Reading a nanobody's interface with a RelE/ParE family toxin

The target is a RelE/ParE family toxin from a type II toxin-antitoxin system of a Chloroflexia bacterium, possibly one domain of the full protein. Its site combines a helical surface with neighbouring loops and strands.

Target sequence: MSARRIAVELSGAALRDVDGILLHTRRTWGKGQQTVYRAVIYQMLEMLSQHPLAGGPRDDLFPGCRGMQIEQHVIYYYQPNDTTIVVRRILHSRQDASAAVQDPGR

The binder is a nanobody, numbered sequentially along its chain rather than by an antibody scheme.

Starting sequence: QVQLVESGGGSVQAGGSLRLSCAASGSISSINTMGWFRQAPGKEREGVAALNTRRGTTYYADSVKGRFTVSLDNAKNTVYLQMNSLKPEDTALYYCAAIDKNTTIMPFPEAVDYWGQGTQVTVSA

Here is the predicted structure of the unmutated complex.
Amino acid sequence: MSARRIAVELSGAALRDVDGILLHTRRTWGKGQQTVYRAVIYQMLEMLSQHPLAGGPRDDLFPGCRGMQIEQHVIYYYQPNDTTIVVRRILHSRQDASAAVQDPGR
Amino acid sequence: QVQLVESGGGSVQAGGSLRLSCAASGSISSINTMGWFRQAPGKEREGVAALNTRRGTTYYADSVKGRFTVSLDNAKNTVYLQMNSLKPEDTALYYCAAIDKNTTIMPFPEAVDYWGQGTQVTVSA
Repeated sequence: MSARRIAVELSGAALRDVDGILLHTRRTWGKGQQTVYRAVIYQMLEMLSQHPLAGGPRDDLFPGCRGMQIEQHVIYYYQPNDTTIVVRRILHSRQDASAAVQDPGR
Repeated sequence: QVQLVESGGGSVQAGGSLRLSCAASGSISSINTMGWFRQAPGKEREGVAALNTRRGTTYYADSVKGRFTVSLDNAKNTVYLQMNSLKPEDTALYYCAAIDKNTTIMPFPEAVDYWGQGTQVTVSA
């Protein structure tokens, strides 16, 4: 366990996932709820920087993959080294992750 | 299994009021959130109002705040939507929704566990 933060980097696809989630939130409930869910997502990314093993193993997707649920979504991530987390995707918990999460080493 | 039955839809002129009811039956003790969504032709289903059944906290879409009120009658297991100052853009099929997960944000339609069949609300100019 480390007291210092680990760098959390979002892939291009994960950045687009966040944008899509926040747009969907705004269209479904409005700007107020969009602001709340933005904060929830970024608070969980901060938590990952402090607890990189908080997500459960998802080696079925690719070796080293982990998934951490936040509200209605799952953060799929891995560590390429001991100082960095890479977020591959952030998908709705009812989406099929095997179709959407690709091995970063391919 | 939970069943949700909506009633109270109808036609009204702009500025009027309607009250929707949603009676819940079945295994309802697990339900943590109940609420209302609506869908106009050619549009995506959007949230209207929701109520946490344990804390009593209410939530509203920006488009209905100040005009609509969601409430719960625990004795009848019925959630209500009081709709005041209705506008033509409120015209839609209104769905009751129930979610068995406790959450700190409004549910998306994808997270709803149980849907009613819907009741039509039509607001004429």

All structures and binding outcomes here are computed predictions, and none has been measured. At the start, the nanobody's framework residues F37, G47, A61 and D62 meet the target around T28 and W29, while the stretch of its CDR3 loop from T103 to D113 supplies the other contacts. Each step makes replacements in the working design, the best nanobody so far, and is compared with it.

What happens with I105→V, M106→P and P107→W in CDR3? The variant scores far below the working design, and its position on the target is uncertain. I105 lay against the target's Y37 and E71, M106 against W29 and Q33, and P107 against W29. Moving a proline changes where a loop can bend, which may disturb the backbone hydrogen bonds from M106 to the target's Q72 and from P107 to W29.

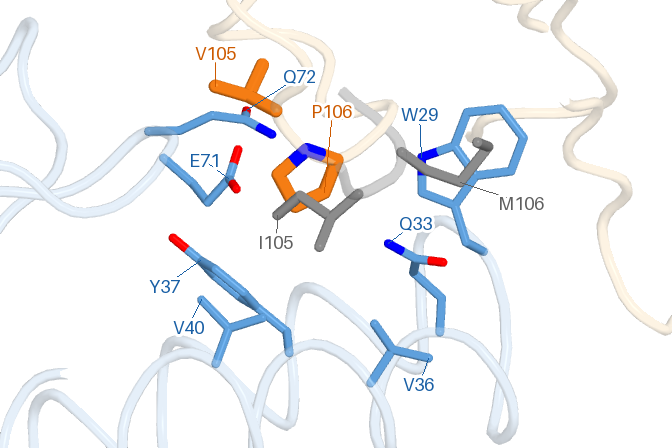
I105→V and M106→P are overlaid on the earlier pose near target W29, Q33, Y37 and E71, with old side chains gray, new ones orange and target residues blue. These views use one predicted model apiece and draw its polar contacts as dashes; the text counts only contacts that most of the models share.

How does P109→N, also in CDR3, fare alone? It gives a poorer predicted binder, with no reliable placement. P109 only grazed the target's H24 and T28, so lost contact explains little. Its ring restricts the backbone and may hold neighbouring residues in position.

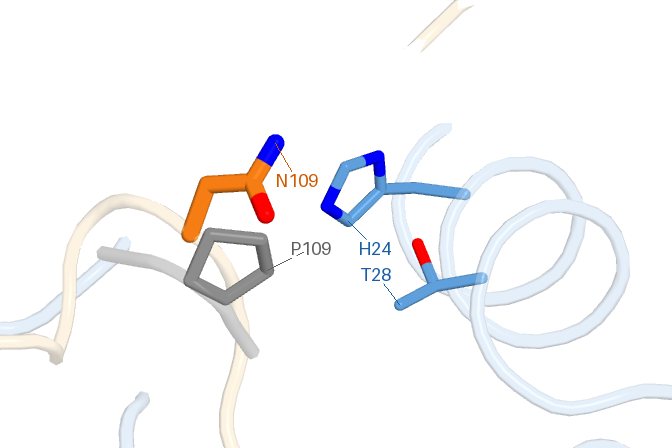
P109→N is shown beside target H24 and T28.

What about E110→Y, A111→N and V112→D, further along the loop? Together they score below the working design, and the model cannot place the variant with confidence. E110 hydrogen-bonded to the target's H24 and rested on H92, A111 touched Q72, and all three made backbone hydrogen bonds with R94. Different sizes and charges could upset this close fit, though no single replacement can be blamed.

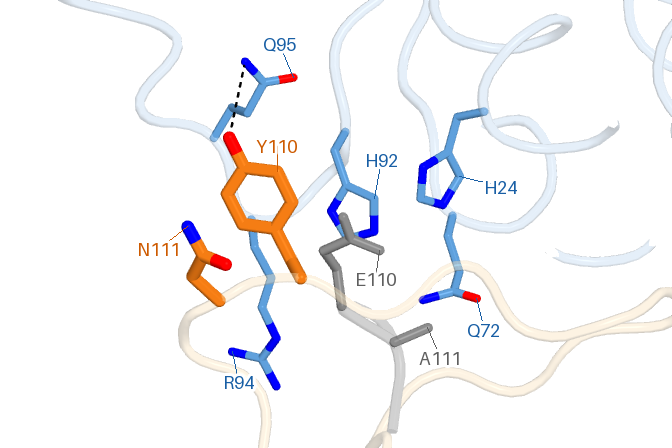
E110→Y and A111→N appear with target H24, Q72, H92 and R94.

And if P109→L is paired with V112→D? The result is a far poorer predicted binder, without a dependable pose. Leucine keeps position 109 nonpolar but lacks the ring, so loop shape is again a suspect. Aspartate might seem to suit the target's positive R94, but V112 bonded to it through the backbone, and its side chain need not point that way.

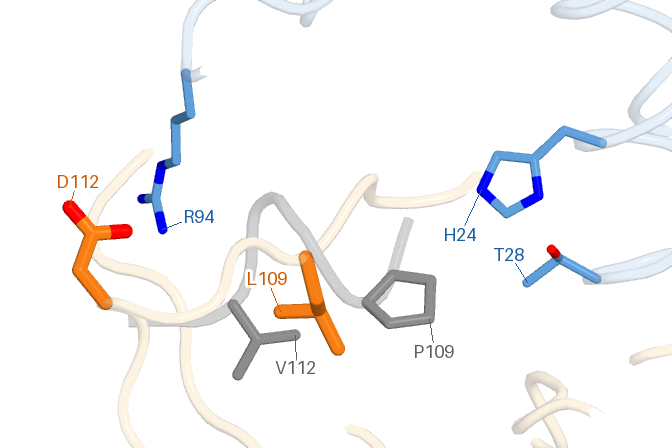
P109→L and V112→D are overlaid on the earlier pose by target H24, T28 and R94.

Where do M106→V and E110→Q leave the design? They put its score far below the working design's, with the binding arrangement unresolved. Short, branched valine may not reach the target's W29 and Q33 as methionine did. Glutamine keeps glutamate's shape but drops the charge beside the target's H24 and H92. Either change could matter.

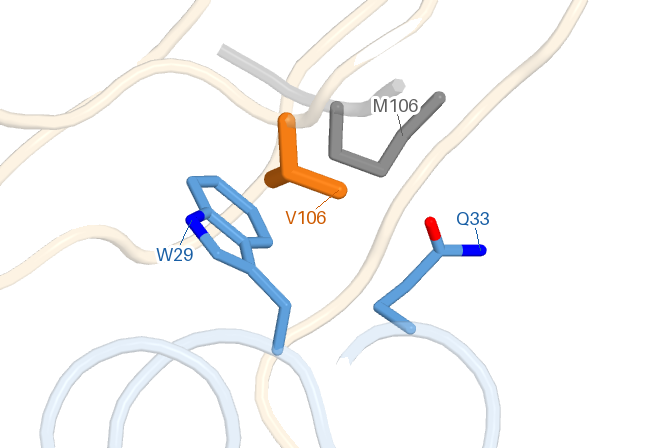
M106→V is drawn with target W29 and Q33.

What comes of I105→A with P107→W? This pair is a poorer predicted binder and has no trustworthy pose. Alanine offers little to cover the target's Y37, where isoleucine sat, while tryptophan puts a bulky side chain where compact proline met the target's W29. Both lost packing and crowding are plausible.

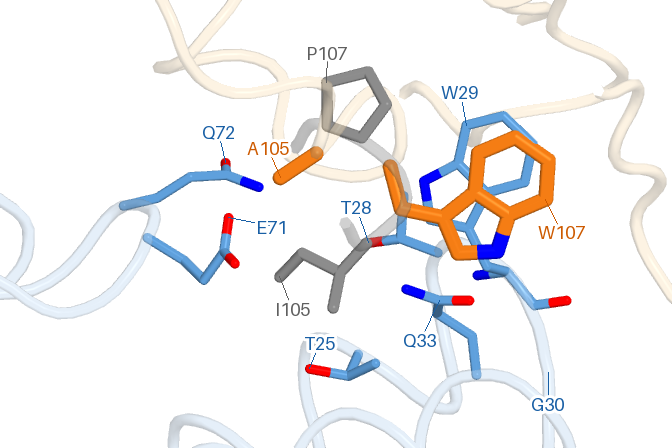
I105→A and P107→W are overlaid on the earlier pose among target T28, W29, Q33 and E71.

How does the loop respond to I105→D, M106→D and A111→T? The variant scores far below the working design and cannot be placed reliably. The aspartates put negative charge where nonpolar side chains met the target's W29, Y37 and acidic E71, which probably makes burial costly. Threonine also adds a branch next to the target's Q72.

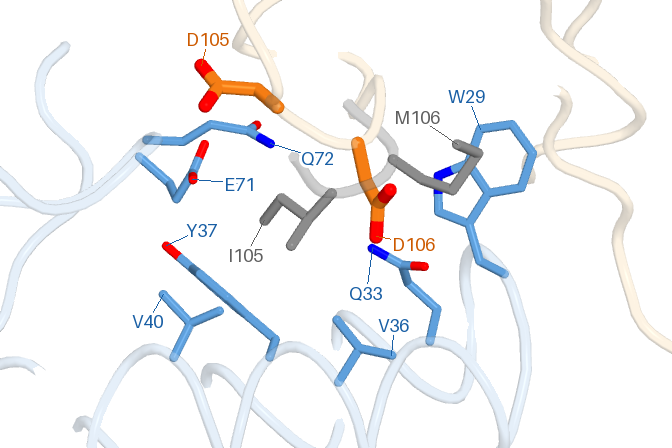
I105→D and M106→D are overlaid on the earlier pose near target W29, Y37 and E71.

What follows from T103→S and F108→R in CDR3? A far poorer predicted binder results, its pose in doubt. Serine retains a hydroxyl like the one available to T103, which hydrogen-bonded to the target's E71. F108, however, nestled among the target's H24, T25, Y37, Q72 and H73. Charged, flexible arginine is an unlikely substitute for that ring and seems the likelier cause.

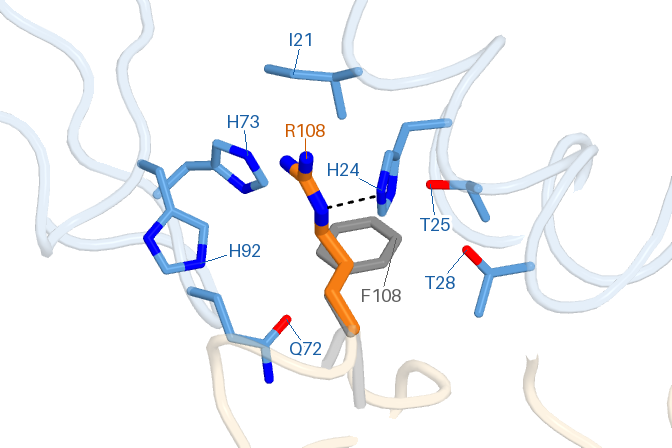
F108→R is shown among target H24, T25, Q72 and H73.

What do T103→V, P107→T and F108→W do together? The variant scores about level with the working design, which stays in place. The nanobody now sits differently, giving up these residues' old contacts. V103 touches the target's V8, Y42, L45 and E46, T107 meets L15, and W108 lies against V18, L22, R38 and Y42. This largely nonpolar patch may suit the new side chains, but the tie does not show that they fit the original site.

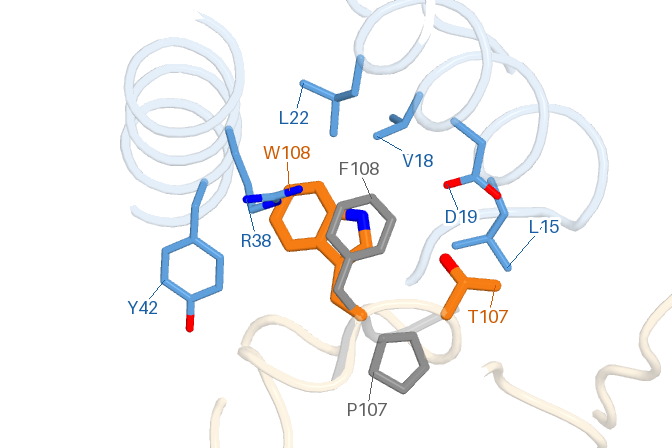
F108→W and P107→T are shown near target L15, V18, L22 and Y42, with the earlier binder overlaid on the variant's pose.

How about P107→D, F108→Q and D113→E? They score far below the working design, leaving no clear pose. Polar side chains take over from the rings that met the target's W29 and the pocket by Y37, probably at a cost in packing. Glutamate keeps the charge behind D113's salt bridge with the target's R94, but lengthens its reach.

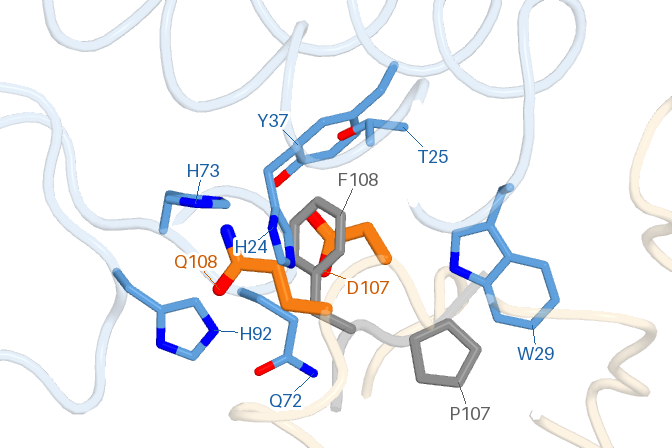
P107→D and F108→Q appear with target H24, W29, Y37 and H73.

What is the effect of T104→H, P107→F and F108→T? The combination is a much poorer predicted binder, of uncertain placement. T104 held the target's E71 through both side chain and backbone, a geometry histidine may not reproduce. Shifting phenylalanine one position earlier could crowd the target's W29 while leaving its old pocket underfilled.

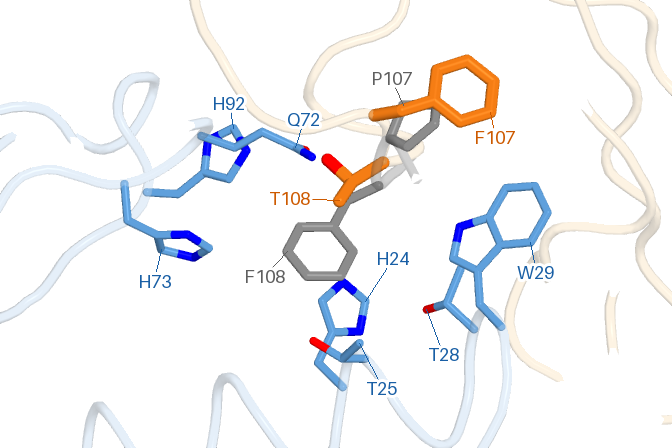
P107→F and F108→T are overlaid on the earlier pose around target H24, W29 and H73.

What does I105→V do on its own? It scores above the working design and takes its place. Valine still rests against the target's Y37 and E71, and the nanobody's M106 gains contact with the target's T25. A slightly smaller branched side chain may let the loop settle closer. The opening step included this replacement, so its poor showing points to the changes at 106 and 107.

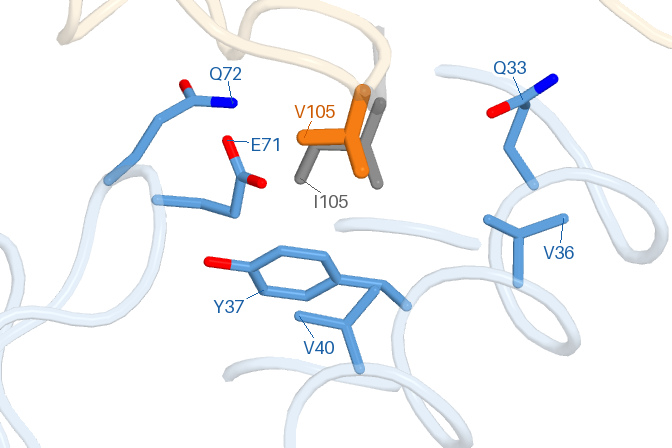
I105→V is drawn with target V36, Y37, V40 and E71.

With V105 in place, how do N32→Y in CDR1 and A111→S in CDR3 fare? They make a better predicted binder, and both are carried forward. Serine keeps alanine's contact with the target's Q72 and its backbone bond to R94, and adds hydrogen bonds to Q72 and H92. A small hydroxyl seems well suited to this polar spot. The nanobody's position 32 has no lasting target contact before or after, but its share cannot be separated out.

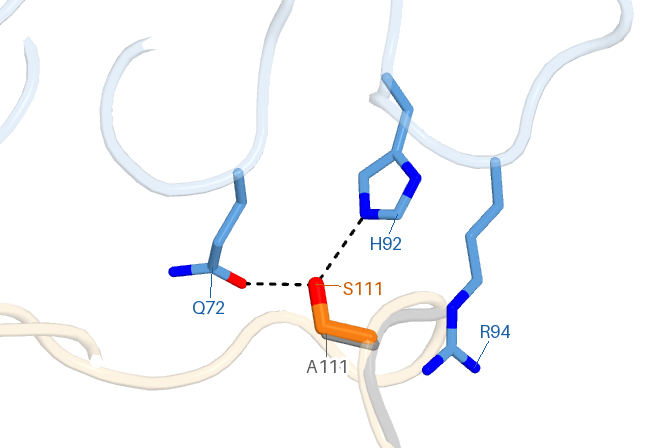
A111→S is shown with target Q72, H92 and R94.

What happens with M106→F, P107→F and S111→A? The score falls far below the working design's, and the nanobody adopts another pose. M106 had spanned the target's T25, W29, Q33 and Y37, with P107 also against W29, yet neither phenylalanine keeps a consistent target contact. A111 touches the target's Y42 in place of serine's bonds to Q72 and H92. Since alanine fitted the original pose earlier, the bulky rings are the likelier reason for the move.

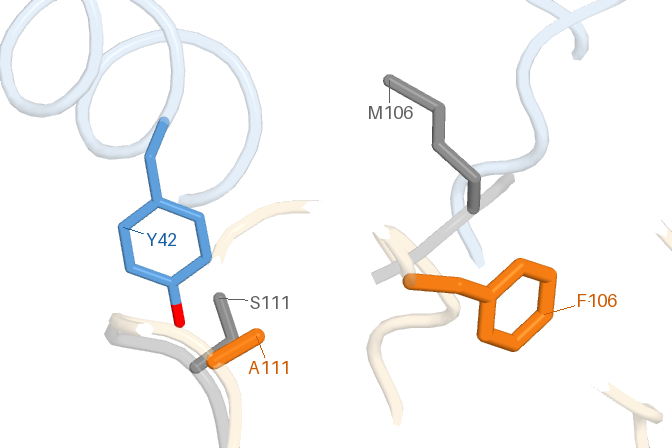
M106→F and S111→A are shown with target Y42, the earlier binder overlaid on the variant's pose.

What if asparagine goes in through F108→N, P109→N and D113→N? This is a far poorer predicted binder, for which no pose is convincing. It gives up the aromatic ring by the target's H24 and Y37, the proline against T28, and the charge that paired with R94. Packing, loop shape and charge attraction may all suffer.

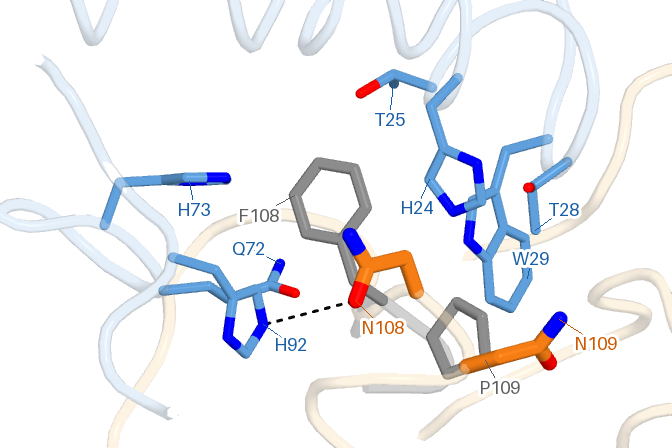
F108→N and P109→N appear among target H24, T25, T28 and H73.

How do T104→L, P107→F and V112→Y compare? They score far below the working design, and the variant's placement is unclear. Leucine has no hydroxyl to offer the target's E71. The aromatic replacements add bulk where the nanobody's backbone approached the target's W29 and R94, possibly preventing those hydrogen bonds.

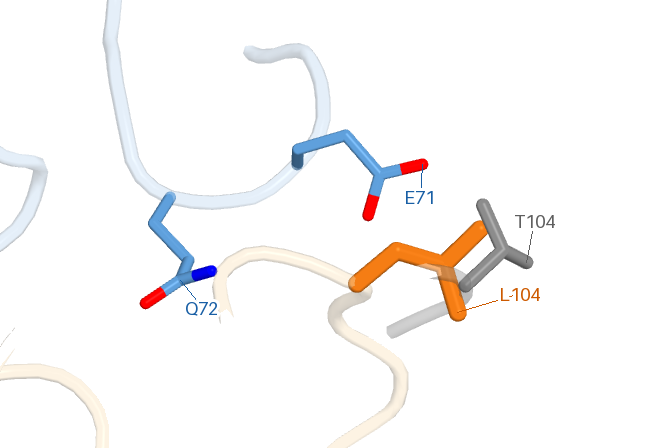
T104→L is overlaid on the earlier pose beside target E71 and Q72.

What about I99→M, D100→A and K101→S, near the beginning of CDR3? The trio scores above the working design and is adopted. None of the old residues had a persistent target contact. Now M99 reaches the target's Q72, S101 brushes R94, and A100 stays clear. Methionine's flexibility may help it fit, and removing lysine may ease repulsion from the target's arginine, but the gain belongs to the group.

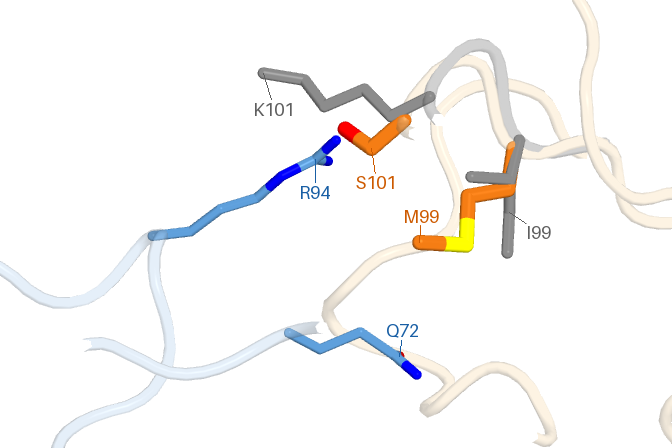
I99→M and K101→S are drawn with target Q72 and R94.

This is the best design overall, carrying N32→Y, I99→M, D100→A, K101→S, I105→V and A111→S. It is a far better predicted binder than the start, and its interface is modelled with confidence.

Final sequence: QVQLVESGGGSVQAGGSLRLSCAASGSISSIYTMGWFRQAPGKEREGVAALNTRRGTTYYADSVKGRFTVSLDNAKNTVYLQMNSLKPEDTALYYCAAMASNTTVMPFPESVDYWGQGTQVTVSA

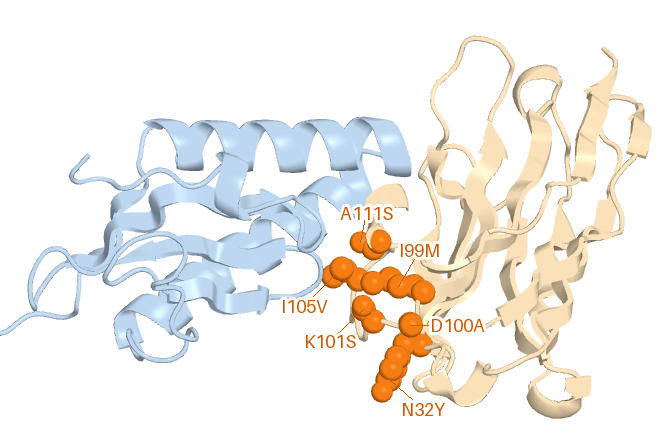
The whole final complex has the target in pale blue and the nanobody in pale orange, with side chains that differ from the start as orange spheres.

For this site, the predictions favor a nonpolar centre in CDR3: valine at 105 against the target's Y37, flexible methionine at 106 and compact proline at 107 against W29, phenylalanine at 108 among H24, T25, Y37 and H73, and proline at 109, probably for loop shape. The nanobody's framework, unchanged throughout, cradles the target's W29 with F37 and A61, while G47 and D62 bond to the backbone there.

Around that centre, they favor well-placed polar groups: threonines at 103 and 104 for the target's E71, glutamate at 110 for H24, serine at 111 for Q72 and H92, and aspartate at 113 for R94. Methionine at 99, with small residues at 100 and 101, is favored as a set. The predictions argue against charge at 105 to 108, large rings at 106 or 107, and loss of the proline at 109. Most of these preferences rest on combined replacements, and only those for V105 and P109 come from a change made alone.